Student: What is the target, and where is its site?

Tutor: It is RuvC from Actinomycetota, a nuclease that resolves DNA crossover junctions. The site spans an exposed strand edge, a neighbouring helix and nearby loops. Structures and binding effects here are all computational calls from a predictive model, not measurements.

Student: The target sequence is MTVRLSLHFNQVLVLGVDPGLARTGYAVVSRGNPHRVVAMGVISTPVKWPLENRLQELAGDLSDVIRRHQPGALALEKVYIKGNRSAASAVERATGVAMLTAAEAGIPVREYIPSTIKKVVTGDGRATKEAVQRSLWKTLKLSENGLPHDAFDAVAVAICHLQHLHLEIVP

The starting 85-residue minibinder, our first baseline, is MIKKKELKKLQKEMQKINEENEESSLTFVQGSSDSDDPEAIQNQLFYLGKMAKKLKRNGLKEKLKEVLKDVSPETAKEVLKEMKK

The two are predicted to dock like this:
Amino acid sequence: MTVRLSLHFNQVLVLGVDPGLARTGYAVVSRGNPHRVVAMGVISTPVKWPLENRLQELAGDLSDVIRRHQPGALALEKVYIKGNRSAASAVERATGVAMLTAAEAGIPVREYIPSTIKKVVTGDGRATKEAVQRSLWKTLKLSENGLPHDAFDAVAVAICHLQHLHLEIVP
Amino acid sequence: MIKKKELKKLQKEMQKINEENEESSLTFVQGSSDSDDPEAIQNQLFYLGKMAKKLKRNGLKEKLKEVLKDVSPETAKEVLKEMKK
């Protein structure tokens, strides 16, 4: 007997993460037509705190978001920073924390490079952040006021994951 | 029956204080705007509990506890747990 995967997705939830030490964007997005943002926001830790405490706080908050929403996957933006080792180190450490929280929760992780995310969201892999935000605002019918910038990046990578998952499953 | 105007007012107050806070913070924006969706309300309460803990303002925690009197015991217990973590 052969079991085929269904092309229909019920309530698929993805946690998108835009990693950073001072600020990490997060977004929980439900697959749909259109996709629906369930929650979005920013996790911030003070620069004055010891590094290990900042990482612990980030891990705790991400773990709480995962526990609350039970997403089926964590989608990460793979940021490649040149010429600023301090910023690159901070992003890589935050990325590692996000991966660890997903592993502890038993959910898979996928990383996406910025050009792929931009192409999926806007059709242009070299789109500006403003163009990405405008596209998300229109597509998802989000409020145009007061939304955190870092959270938009998290929404974008979650959408990218949802579109990528759709393409891989189509037989 | 939960009073949605009071919930929105409390969230706005917490967000304003959060912008001035030098401690760790977590901001939250509700993606769904269906004001009668029980899941959306429960998500909002969960994040308000986390925000209240991080802001370390007893007045905010007491305001949230008052709101929790109108929700299910299960929801109230969960949010109270978040405020204590």

Binder Glu23 grazes target Trp49, Lys54 pairs with target Glu57 and Asp61, and Glu82 with target Arg67. Do Glu23Asp, Lys54Arg and Glu82Asp weaken or strengthen the grip?

Tutor: They are predicted to weaken it. Arg54 keeps both salt bridges, but Asp82, perhaps too short, loses Arg67. The baseline stays.

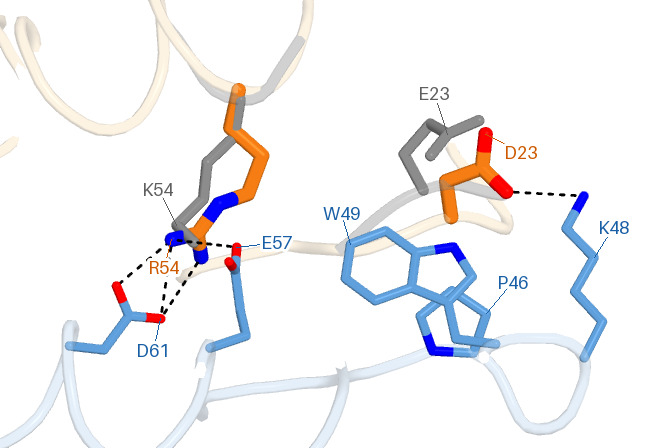
Lys54Arg and Glu23Asp near target Trp49, Glu57 and Asp61, with old side chains gray, new ones orange and target residues blue. Dashes in these pictures mark polar contacts in a single prediction; the text counts only contacts that most of the models share.

Student: Glu22 brushes target Lys48, while Asn43 hydrogen-bonds and Glu78 salt-bridges to target Arg68. After Glu22Lys, Asn43Ala and Glu78Lys, does binding go down?

Tutor: Yes, in the model. Both bonds to Arg68 disappear, suggesting that it favors polar or acidic partners.

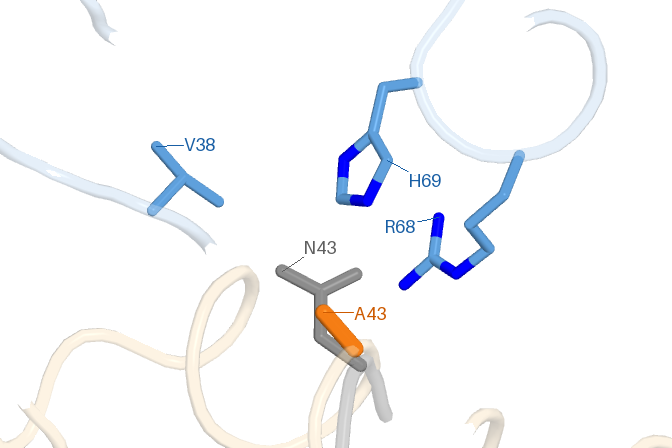
Asn43Ala near target Arg68 and His69.

Student: Glu23 skims target Pro46, Gly31 skims target Val37, and Phe46 rests against target Asp64 and Arg68. Which way does affinity move with Glu23Leu, Gly31Arg and Phe46Val?

Tutor: Sharply downward, by prediction. No reliable pose emerges, so contacts cannot identify the cause.

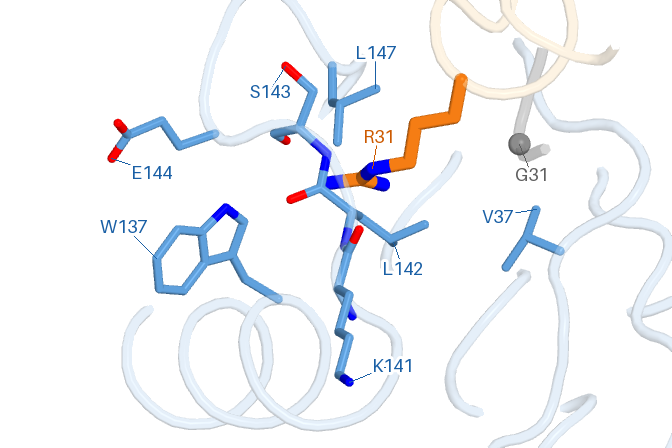
Gly31Arg, laid onto the baseline pose, near target Val37, Leu142 and Glu144.

Student: Glu22 lies near target Lys48, Ser25 pairs backbones with target Ser44, and Val29 contacts target Met40 and Leu147. Is the Glu22Arg, Ser25Thr, Val29Tyr mutant tighter or looser?

Tutor: Predicted tighter, making it the baseline. Arg22's backbone bonds to target Trp49, Thr25 adds a hydrogen bond to Ser44, and Tyr29 also reaches target Glu144 and Pro148. The ring plausibly covers more surface, though no mutation is isolated.

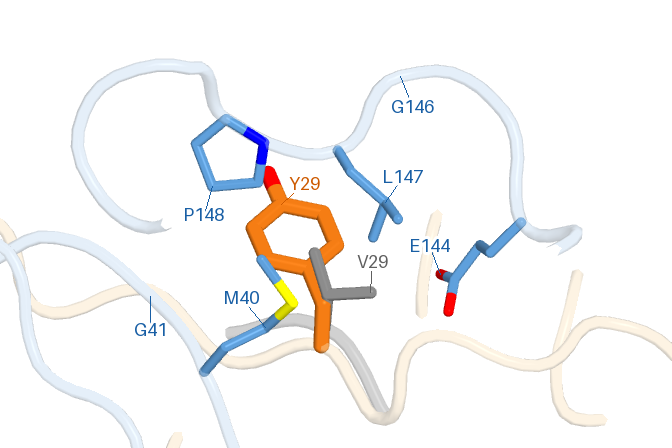
Val29Tyr among target Met40, Glu144, Leu147 and Pro148.

Student: Arg22 bonds to target Trp49, Thr27 to target Tyr26 and Val42, and Ser32 grazes target Ser143. What do Arg22Tyr, Thr27Ser and Ser32Arg do to the grip?

Tutor: They greatly weaken it in the prediction. Those hydrogen bonds vanish, as does binder Ser24's to target Glu57, suggesting that the strand and its preceding loop loosen together.

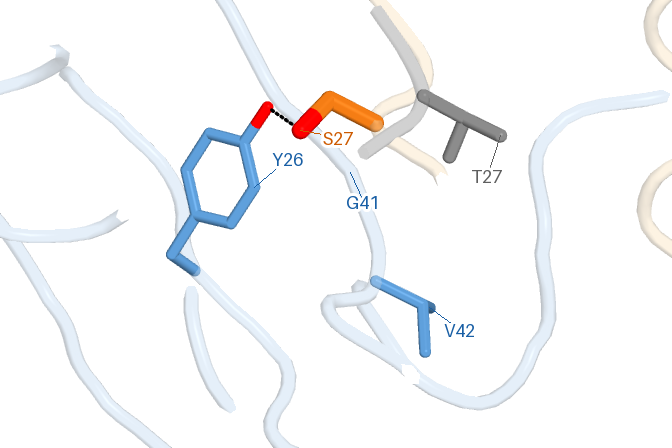
Thr27Ser beside target Tyr26, Gly41 and Val42.

Student: Arg22 also leans against target Lys48, and Lys85 has no lasting contact. Does binding fall after Arg22Gly and Lys85Arg?

Tutor: No, predicted binding rises, and both carry forward. Gly22 keeps the backbone bond to Trp49, possibly while relieving repulsion from Lys48. Arg85 touches target Arg67 despite their like charges.

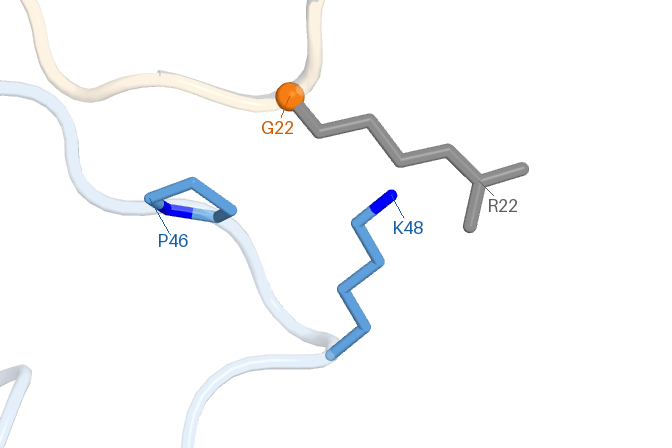
Arg22Gly near target Pro46 and Lys48.

Student: Ser24, Asn43 and Tyr47 hydrogen-bond to target Glu57, Arg68 and His69, respectively. Where does affinity go with Ser24Asn, Asn43Val and Tyr47Phe?

Tutor: Far downward, as computed. All three hydrogen bonds go. Val43 and Phe47 still touch the target helix, but packing alone seemingly cannot compensate.

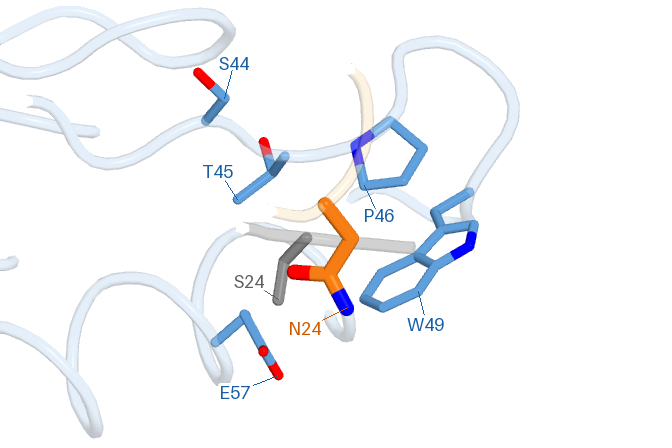
Ser24Asn near target Pro46, Trp49 and Glu57.

Student: Thr27 bonds to target Val42, and Ser32 brushes target Glu144. Is the Thr27Ser, Ser32Asn mutant tighter or looser?

Tutor: Looser, the model says. Ser27 keeps its bonds this time, and Asn32 gains bonds to target His35, Val37 and Leu140. However, binder Lys8 loses Glu144 and Gly22 loses target Trp49, which may outweigh those gains.

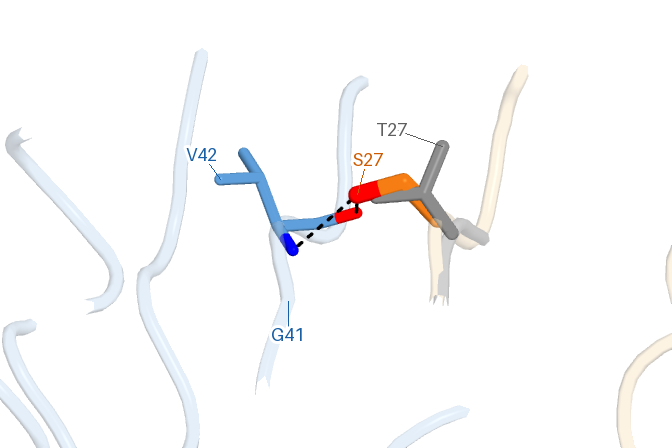
Thr27Ser beside target Gly41 and Val42.

Student: Gln30's backbone bonds to target Glu144, and Arg85 touches target Arg67. Do Gln30Asn and Arg85Tyr strengthen or weaken the grip?

Tutor: Neither; the predicted grip is essentially unchanged, and the baseline stands. Asn30 keeps the backbone bond and Tyr85 makes no stable contact, so Arg85's contact looks dispensable.

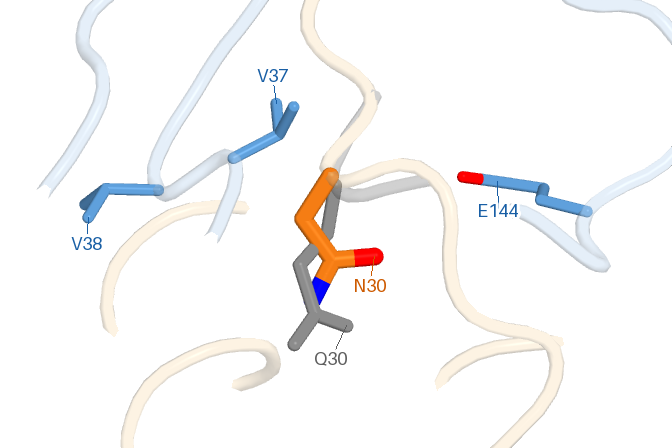
Gln30Asn near target Val37, Val38 and Glu144.

Student: Glu23 skims target Pro46 and Trp49, and Thr25 pairs with target Ser44. Do Glu23Gln and Thr25Lys lower binding?

Tutor: Yes, by prediction. Local contacts persist and explain little, though binder Gly31 and Ser33 lose their bonds to target Glu144 and Ser143.

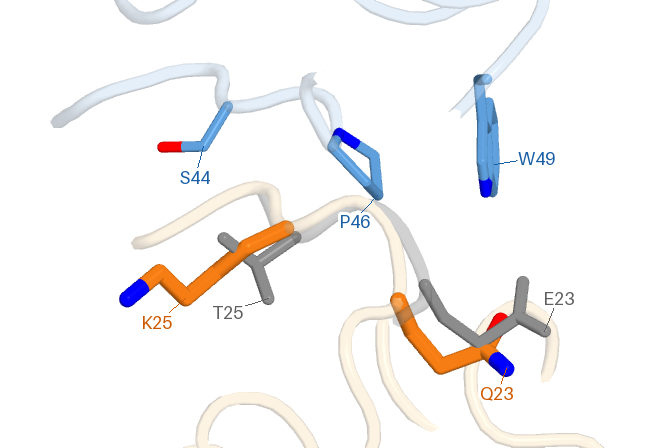
Thr25Lys and Glu23Gln near target Ser44, Pro46 and Trp49.

Student: Lys8 salt-bridges to target Glu144, while Tyr47 nestles against target Tyr26, Val65 and His69. Which direction does affinity take with Lys8Arg and Tyr47Arg?

Tutor: Steeply downward in the model. Arg8 keeps the bridge and Arg47 bonds to His69, but the ring's packing is gone. That largely hydrophobic patch probably suits a charged chain poorly.

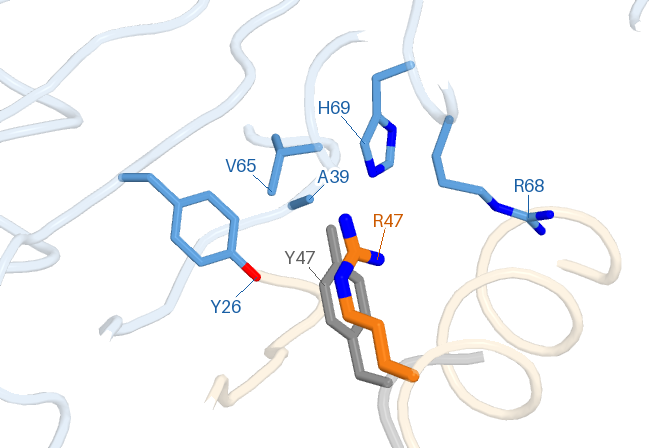
Tyr47Arg near target Tyr26, Val65 and His69.

Student: Ser24 contacts target Thr45, Trp49 and Glu57, and Gln42's backbone bonds to target Arg68. Is the Ser24Asn, Gln42Ser mutant tighter or looser?

Tutor: Predicted looser. Ser42 adds a bond to Arg68, and Asn24 keeps Glu57 here but trades Thr45 for Pro46. Gly22 loses Trp49, as in the earlier Asn24 mutant, so the larger residue may displace this loop.

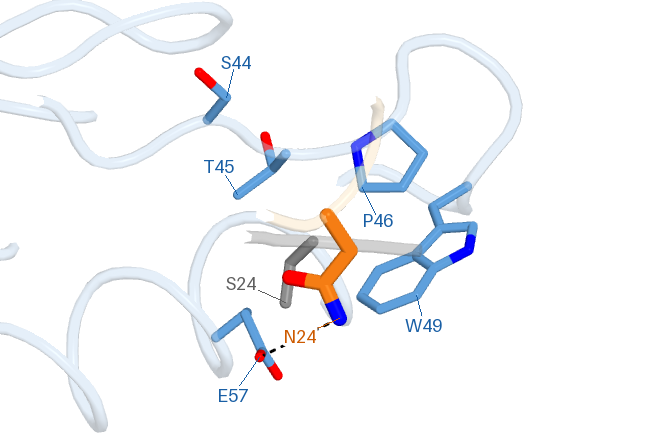
Ser24Asn near target Thr45, Pro46, Trp49 and Glu57.

Student: Glu23 grazes target Pro46, and Tyr29 covers target Met40, Glu144, Leu147 and Pro148. How do Glu23Lys and Tyr29Ile affect the grip?

Tutor: They are expected to weaken it greatly. Ile29 keeps the hydrophobic partners, but both it and binder Lys8 lose Glu144. The ring may steady that target loop, although Lys23 could share the blame.

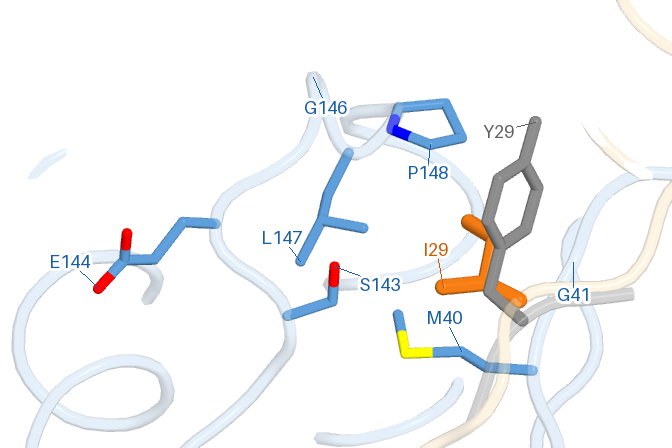
Tyr29Ile among target Met40, Glu144, Leu147 and Pro148.

Student: Thr25 pairs with target Ser44, and Tyr47 bonds to target His69. Does binding drop after Thr25Asp and Tyr47Phe?

Tutor: Yes, the predicted drop is large, and the binder cannot be placed with confidence. Aspartate generally suits strands poorly and phenylalanine lacks the hydroxyl, so either could contribute.

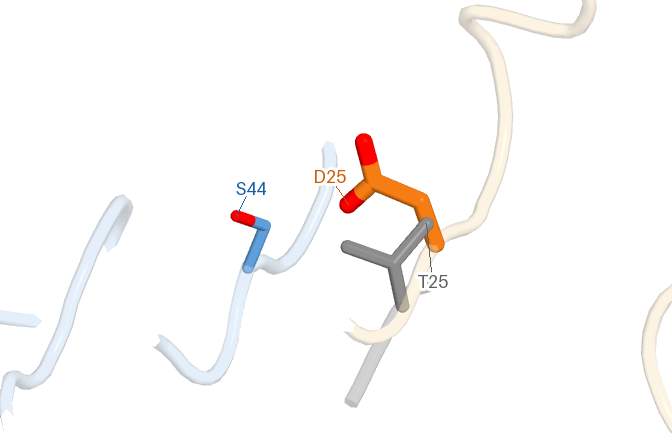
Thr25Asp beside target Ser44.

Student: Lys8 pairs with target Glu144, Gly22 with target Trp49, and Ser24 with target Glu57. Which way does affinity move with Lys8Trp, Gly22Phe and Ser24Asp?

Tutor: Far downward, as modelled. The pose shifts and all three interactions vanish. Trp8 cannot form a salt bridge, and Glu57 may repel Asp24.

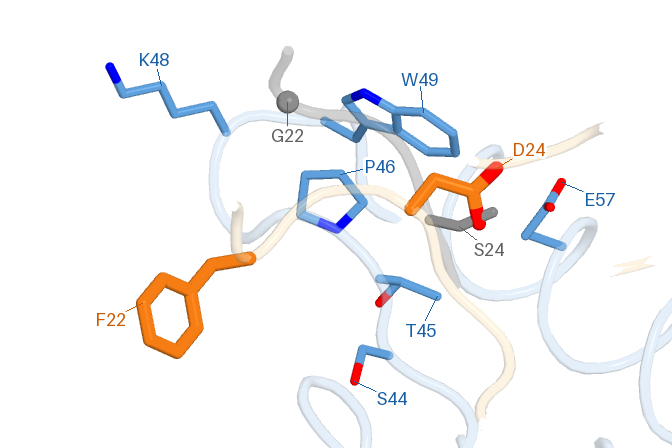
Ser24Asp and Gly22Phe near target Pro46, Trp49 and Glu57.

Student: Glu39 salt-bridges to target Arg36, and Lys50 to target Asp64, close to target Arg67. Is the Glu39Phe, Lys50Asn mutant tighter or looser?

Tutor: Tighter in the prediction, so both are kept. Phe39 has no persistent contact, while Asn50 hydrogen-bonds to Asp64, perhaps avoiding repulsion from Arg67. Binder Leu26 also gains target Val65.

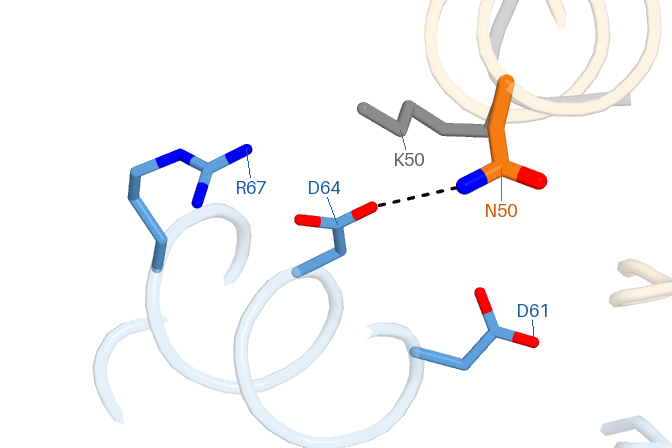
Lys50Asn near target Asp61, Asp64 and Arg67.

Student: Which design is best overall?

Tutor: That one, predicted to bind far better than the start. It carries Glu22Gly, Ser25Thr, Val29Tyr, Glu39Phe, Lys50Asn and Lys85Arg: MIKKKELKKLQKEMQKINEENGESTLTFYQGSSDSDDPFAIQNQLFYLGNMAKKLKRNGLKEKLKEVLKDVSPETAKEVLKEMKR

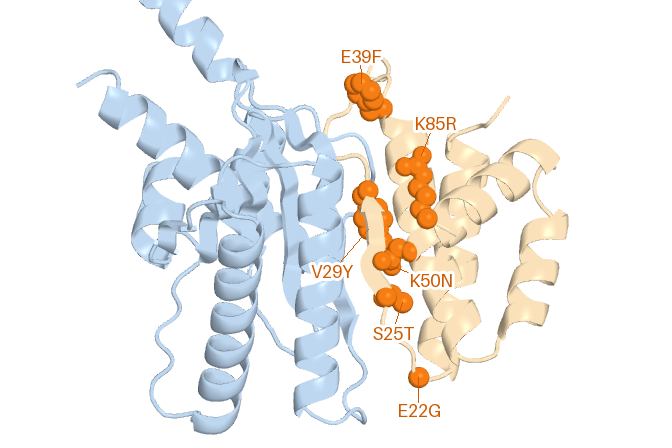
The final complex, with the target pale blue, the binder pale orange and side chains differing from the start as orange spheres.

Student: What does this target want from a binder?

Tutor: The predictions favor a strand pairing with target Met40, Val42 and Ser44, with threonines at binder positions 25 and 27, hydrophobic Leu26 and Phe28, and Tyr29 reaching target Leu147 and Pro148. Before it, small Gly22 and Ser24 suit target Trp49 and Glu57.

Along the target helix, they favor aromatic binder Phe46 and Tyr47, the latter offering both ring and hydroxyl, plus neutral, polar Asn43 and Asn50. Positively charged binder Lys54 and Lys8 meet target Glu57, Asp61 and Glu144.

They disfavor aromatics at binder position 22, replacing Ser24 or Tyr47, charges at 25, and shrinking Tyr29. These mutations all come in combinations, so each individual preference remains an inference.